# Substitutions in a minibinder against a DUF2141 protein

The target is a DUF2141 domain-containing protein from Sphingomonadales: MRTPAICFAALTLSAASPQGNPIVVSVGGVTASKGRVHVDVCPPAKFTREDCPWSAEAPAKAGTTVVTVPGVPAGRYAAQAYYDANDNGKADRNFVGMPTELIGFSNNVKVKLSRPKFEAAAFDHGDGPTRIAFSVRKIP

The starting design is an 83-residue minibinder with three helices: GEEPELTEEDYREYLRRSEALEREYARLERRLKRLERRGPRGSRKEIEELERKMERVKAEYRRLKRKYQSPSYKQFIKDPPGQ

Modelled complex:
Amino acid sequence: MRTPAICFAALTLSAASPQGNPIVVSVGGVTASKGRVHVDVCPPAKFTREDCPWSAEAPAKAGTTVVTVPGVPAGRYAAQAYYDANDNGKADRNFVGMPTELIGFSNNVKVKLSRPKFEAAAFDHGDGPTRIAFSVRKIP
Amino acid sequence: GEEPELTEEDYREYLRRSEALEREYARLERRLKRLERRGPRGSRKEIEELERKMERVKAEYRRLKRKYQSPSYKQFIKDPPGQ
């Protein structure tokens, strides 16, 4: 009497992981190796208007700090960075309430007392890692 | 577009004036701190005059910002990145 062999086809369910690839951001203009550098990657509707869905931070390194933003789907984005020297997670402000943090945008967009435009800062992110570089500076 | 941009000349003039006011405020603040450290017979009149100067610098700085900042920029600086 032979026992029937049961072949189980293993149903490999793909793990529900975030799909996407990293954006590696080289942030220049960092003035000290203290605090943290934060980077946001933003779709058009959220850039400078809302919290962005992809972000990362790294300990600050004077000169250039590399921040890798993982798991970004292919698309068109703008990036922004800020340097938080005192690591408090809030914008520092001067004697009249103006931000004092160093801030920058992809493509080194120059801020001239108007909201930065998405199209000026935009870059394409495809099916592999993307590498971009831009600097932070005092905003006016 | 939705908002006129400053000319390059106006923007540079704004930066010059803004930075000059920041430096002046810092200079006055340092002088005030030195006078306050001198103790009881320090120049009370001089301290009061210095404080008035500092308030004038703040007022001019705010006036400069209001004059040159666009409505969208005013909204942007209320909610800067990472807030």

The target site combines a strand surface (Q80, Y82, I103, F105) with loops carrying T48, the hydrophobic F95, V96 and M98, the stretch from K110 to K117, and the terminal P140. All structures and binding effects here come from computation, not experiment.

Each variant is built on the current lead and compared with it, beginning with the starting design.

## Y73W

Binder Y73, in helix 3, touches target V111, L113 and S114 and hydrogen-bonds to P140's backbone. How does Y73W compare?

Prediction: It binds about as well, so the lead stays.

The pose shifts, and tryptophan reaches target F105 and bonds to the K112 and L113 backbones, apparently an even trade.

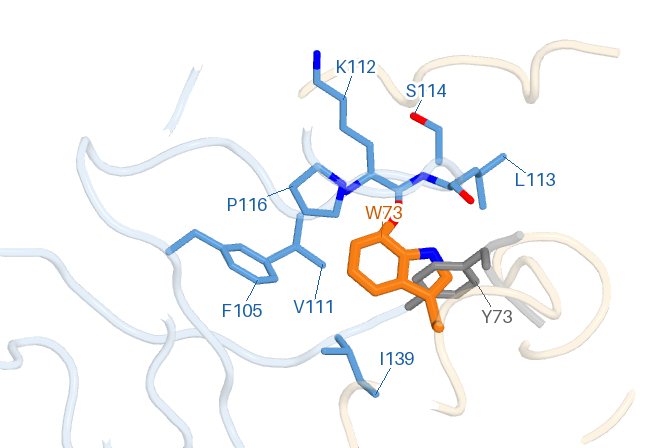
Y73W near target F105 and L113, with the old side chain gray, the new orange and target residues blue. In every panel, a dashed line is a polar contact in that particular model; the text counts only contacts that most of the models share.

## Q69I

Binder loop residue Q69 grazes target M98 and L113. True or false: Q69I leaves binding about equal?

Prediction: True.

Isoleucine settles against target M98, but binder R62 loses target V96, possibly cancelling any gain.

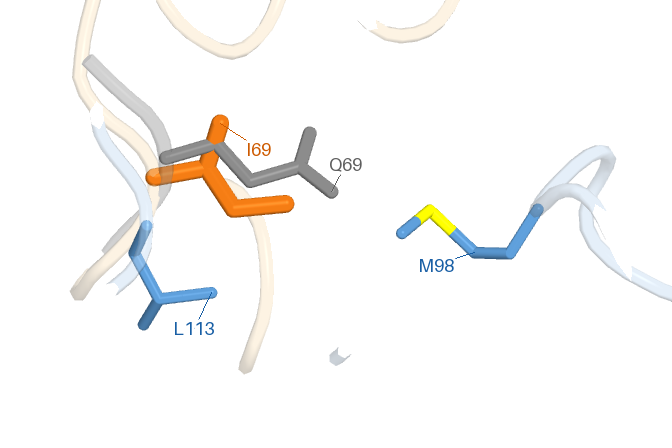
Q69I beside target M98 and L113.

## Y11F

In helix 1, binder Y11 lies against target K112, L113 and P140 and hydrogen-bonds to V111's backbone. How does Y11F affect recognition?

Prediction: Recognition suffers.

No reliable pose emerges. Phenylalanine lacks only the hydroxyl, suggesting that this group helps position the helix.

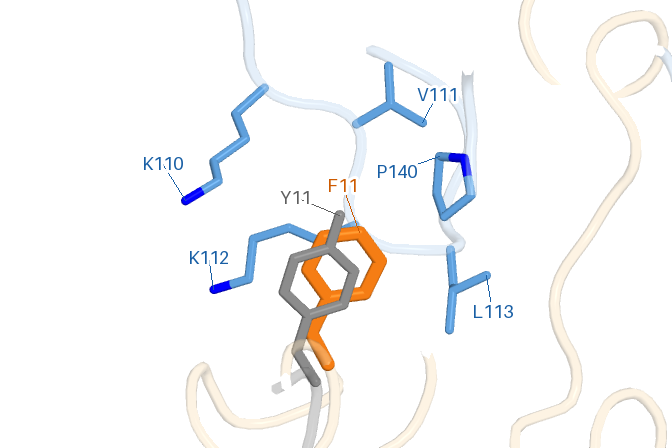
Y11F overlaid on the lead's pose, near target V111 and K112.

## F76H

Binder F76, in helix 3, nestles among target T48, F105, R115 and P116. What is the outcome of F76H?

Prediction: Essentially unchanged binding.

The more polar histidine holds no lasting contact. The binder shifts, and a new salt bridge from its E8 to target R137 may help compensate.

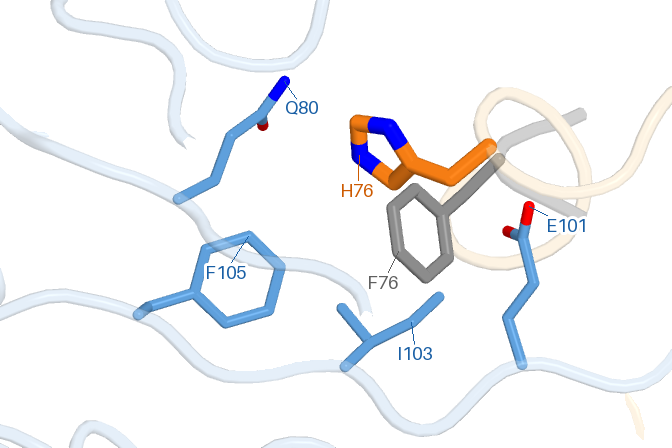
F76H near target I103 and F105, with the old binder overlaid on the new pose.

## I77F

Next door, binder I77 touches target M98, and its backbone bonds to target R93. Is I77F favourable?

Prediction: No, unfavourable.

The binder cannot be placed confidently. Perhaps a rigid ring is too bulky where isoleucine fits.

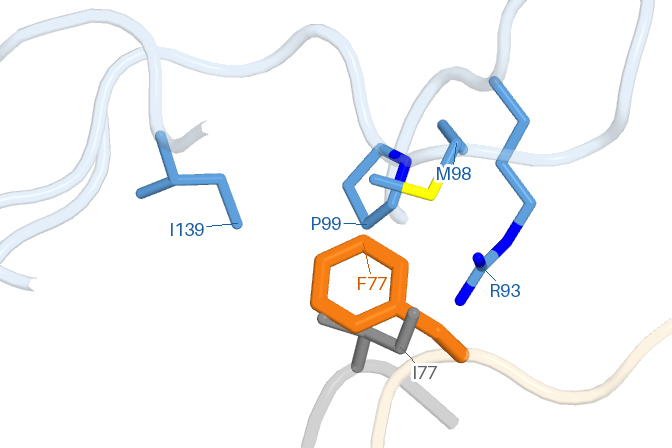
I77F overlaid on the lead's pose, near target R93 and M98.

## G82I

Binder G82, in the final loop, brushes target Y82 and G89. How does G82I compare?

Prediction: It binds much as the current lead does.

The pose shifts, but isoleucine finds no stable partner, so its added hydrophobic surface seems to go unused.

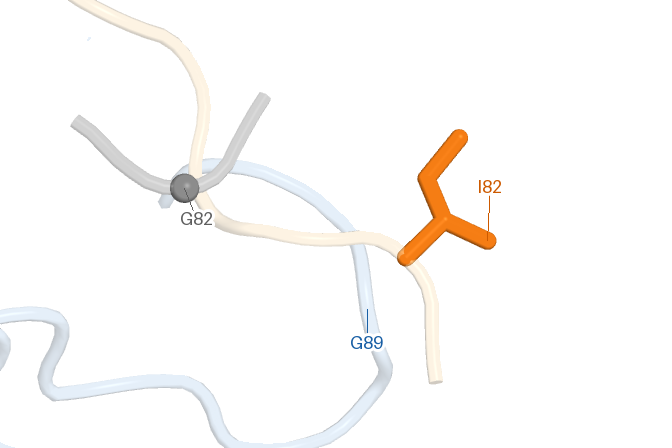
G82I near target G89, with the old binder overlaid on the new pose.

## F76Y

Binder F76 contacts target T48, F105, R115 and P116. True or false: adding a hydroxyl with F76Y leaves binding about equal?

Prediction: True.

Tyrosine keeps target T48 and F105 but loses the other two. As with histidine, a shifted pose that reaches target R137 may offset the loss.

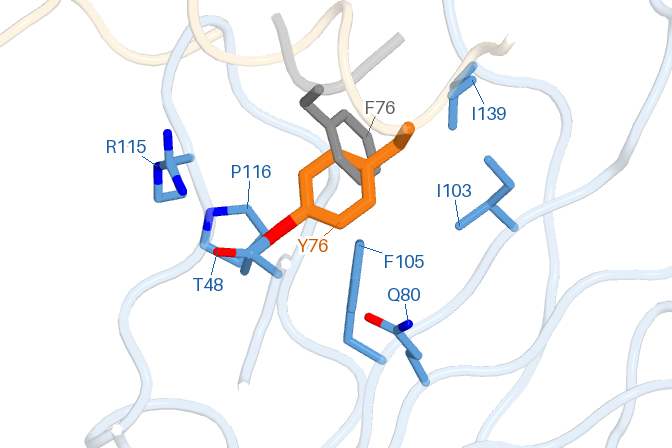
F76Y among target T48, F105, R115 and P116.

## K58M

In helix 2, binder K58 rests on target F95 and V96. What does K58M do to recognition?

Prediction: Recognition suffers.

Methionine looks suited to these greasy partners, yet the pose becomes uncertain. Lysine's charge may matter, though the contacts do not show why.

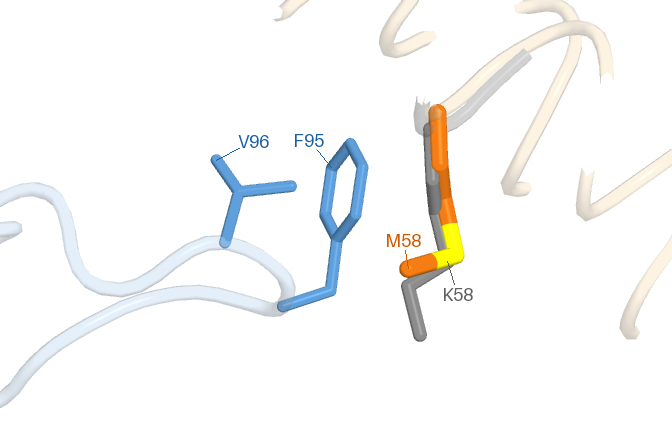
K58M overlaid on the lead's pose, beside target F95 and V96.

## Y11I

Binder Y11 offers its ring to target K112, L113 and P140 and a hydrogen bond to V111. What is the outcome of Y11I?

Prediction: Impaired binding.

There is no dependable pose. Together with Y11F, this suggests that hydrophobicity alone cannot replace tyrosine here.

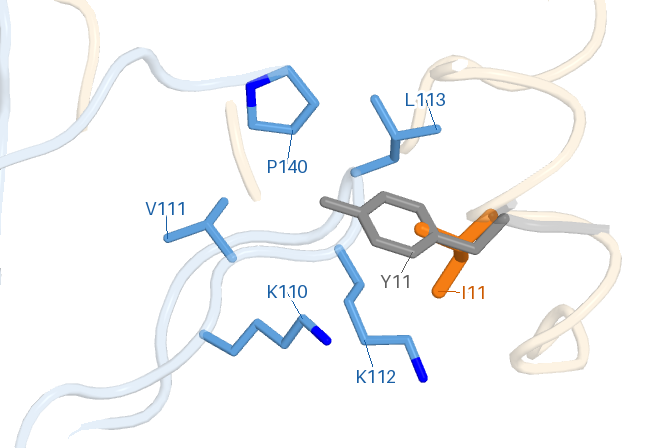
Y11I overlaid on the lead's pose, near target V111, L113 and P140.

## P81F

Binder P81 ends helix 3, against target Q80, Y82 and I103. Is P81F favourable?

Prediction: Yes, and this variant becomes the current lead.

Phenylalanine keeps all three partners and adds target F105. The larger ring probably covers more of this mostly hydrophobic strand surface.

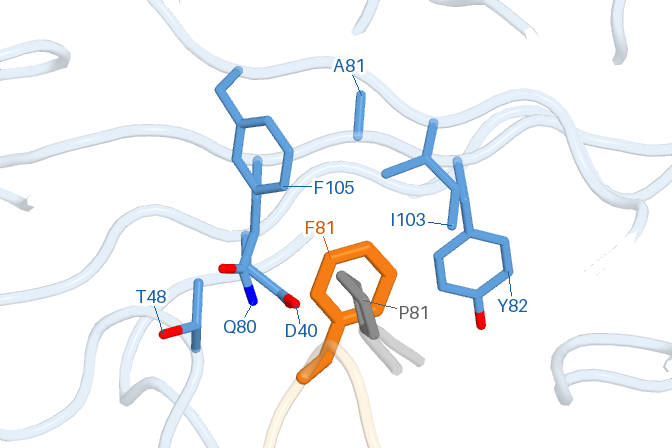
P81F beside target Q80, Y82, I103 and F105.

## P80F

The neighbouring binder P80 only skims target T48, R93, P99 and I103. How does P80F compare?

Prediction: It binds more tightly, and P80F joins P81F in the current lead.

The ring contacts target T48, Q80, Y82, I103 and F105. Backbone hydrogen bonds form from binder F80 to target T48 and from binder D79 to target E50, and D79 gains a salt bridge to target R49. Proline is rigid and lacks a backbone NH, so removing it may permit this pairing.

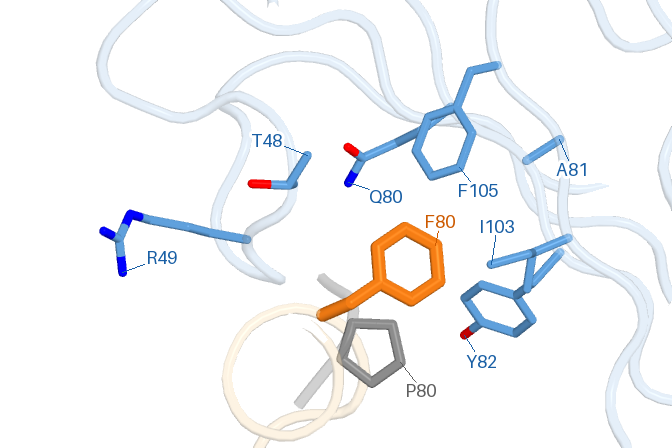
P80F among target T48, Y82, I103 and F105.

## F80V

Binder F80 now spans target T48 and the strand surface. True or false: the smaller F80V binds about equally?

Prediction: True, and F80 stays.

Valine touches only target T48, without the backbone bond. The earlier gain may therefore owe more to losing proline than to adding a ring.

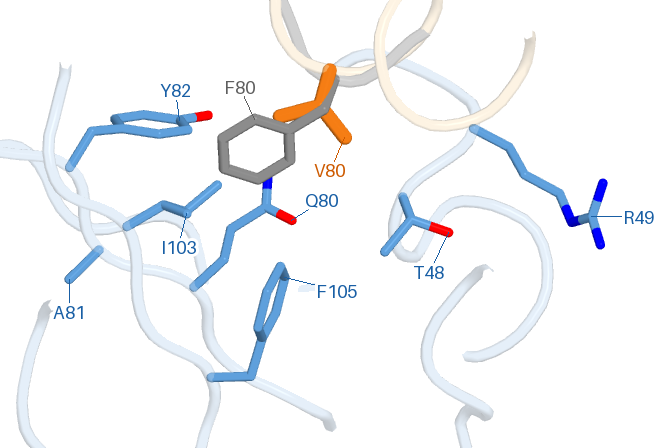
F80V near target T48, Y82 and I103.

## Y25F

Binder Y25, in helix 1, leans on target F95. How does Y25F affect recognition?

Prediction: Recognition looks essentially the same.

Phenylalanine keeps the contact, suggesting that this position, unlike binder position 11, can spare its hydroxyl.

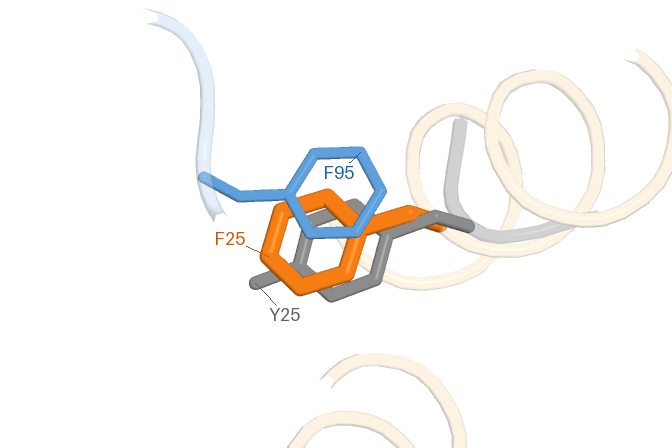
Y25F beside target F95.

## F76Y on the lead carrying P80F+P81F

Binder F76 still sits among target T48, F105, R115 and P116. What is the outcome of F76Y in this setting?

Prediction: Severely impaired binding.

Tyrosine loses target F105. Binder D79 and F80 lose their backbone bonds to the target, and the salt bridge to target R49 goes too. The starting design tolerated this substitution with a shift in pose, so the remodelled helix end may leave less freedom to accommodate a hydroxyl.

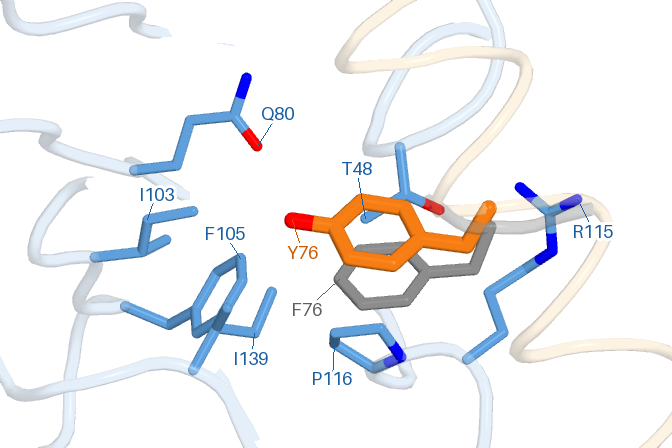
F76Y near target T48, F105, R115 and P116.

## F80T

Binder F80 covers target T48, Q80, Y82, I103 and F105. Is the small, polar replacement F80T favourable?

Prediction: Neutral, neither helpful nor harmful.

Threonine touches only target Y82, while binder E8 regains a salt bridge to target K110. This again suggests that the ring is optional once proline is gone.

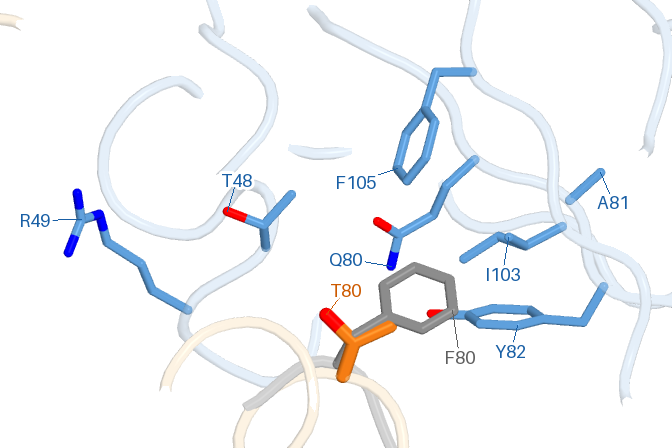
F80T near target T48, Y82 and F105.

## Y61Q

In helix 2, binder Y61 presses against target F95 and V96. How does Y61Q compare?

Prediction: It binds far more weakly than the current lead.

No trustworthy pose remains. Flexible, polar glutamine probably cannot replace a broad aromatic face against this hydrophobic loop.

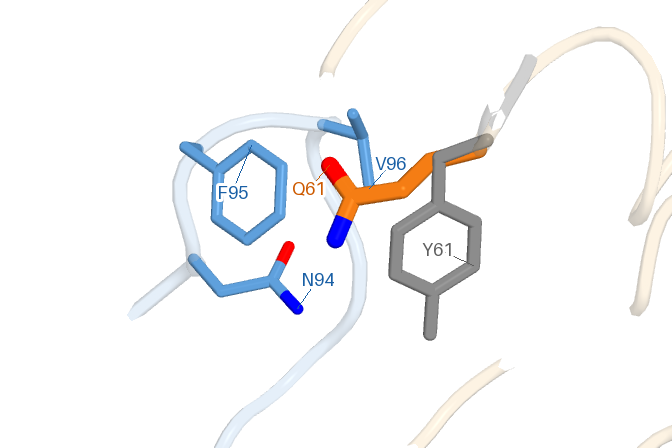
Y61Q overlaid on the lead's pose, near target N94, F95 and V96.

## T7S

Binder T7, in the loop before helix 1, has no persistent target contact. True or false: T7S leaves binding about equal?

Prediction: False. The variant binds better and becomes the current lead.

Serine has no persistent contact either. Elsewhere, binder E8 pairs with target K110, and binder K65 and S70 bond to the backbones of target P140 and L113, while other contacts disappear. An indirect effect on the start of the helix is possible, but the contacts leave the cause unclear.

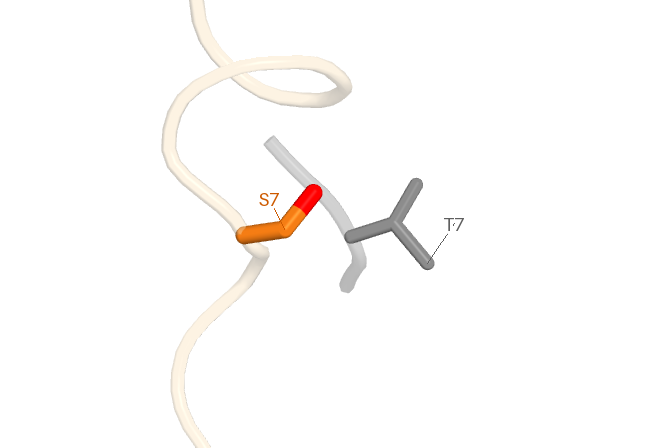
T7S, with no target residue close enough to draw.

## Q75R

Binder Q75, in helix 3, makes only glancing contact with target R115. What does Q75R do to recognition?

Prediction: Recognition suffers.

Arginine's contact is just as slight, and binder K65 and S70 lose their bonds to target P140 and L113. Repulsion between the two arginines may contribute.

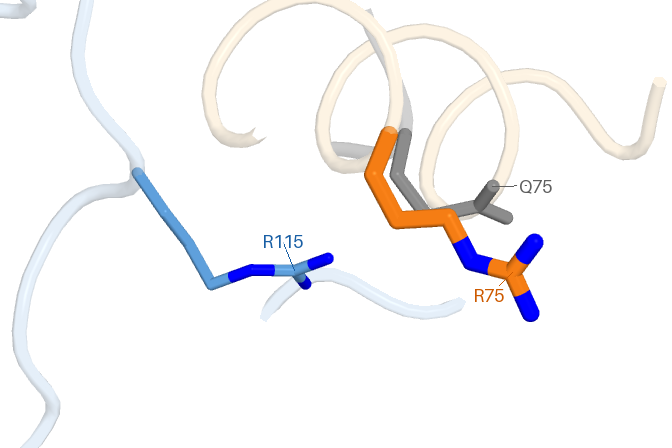
Q75R beside target R115.

## What this target wants from a binder

The best design carries T7S+P80F+P81F and is predicted to bind far better than the start: GEEPELSEEDYREYLRRSEALEREYARLERRLKRLERRGPRGSRKEIEELERKMERVKAEYRRLKRKYQSPSYKQFIKDFFGQ

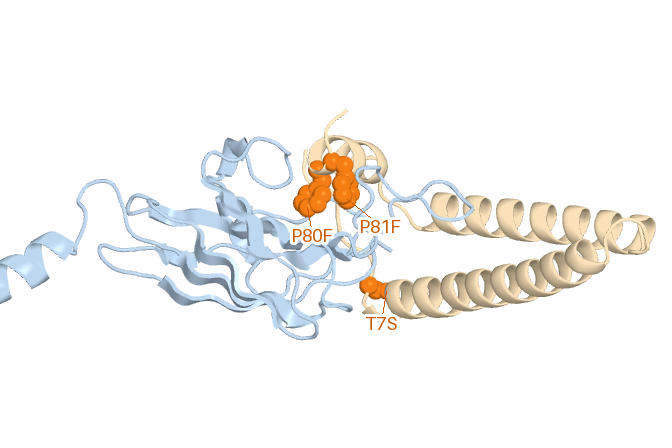
The final complex, with the target pale blue, the binder pale orange and substituted side chains as orange spheres.

Along the target's loops, the predictions favor tyrosine at binder position 11, for its ring and hydroxyl, and binder Y61 and K58 against target F95 and V96. They also favor keeping binder I77 over a bulkier ring.

At the strand surface, they favor replacing both binder prolines: phenylalanine at 81, and phenylalanine, valine or threonine at 80. In the final model, binder F80 covers the strands, while F81 has moved to target P99, E101 and I139. With these substitutions in place, binder position 76 is best left as phenylalanine.

Serine is favored at binder position 7, apparently indirectly, while positions 25, 69, 73 and 82 tolerate the substitutions tried. The predictions argue against removing the binder's Y11 hydroxyl or Y61 ring, swapping its K58 for methionine, adding a hydroxyl to F76 in the remodelled helix, or placing an arginine beside target R115.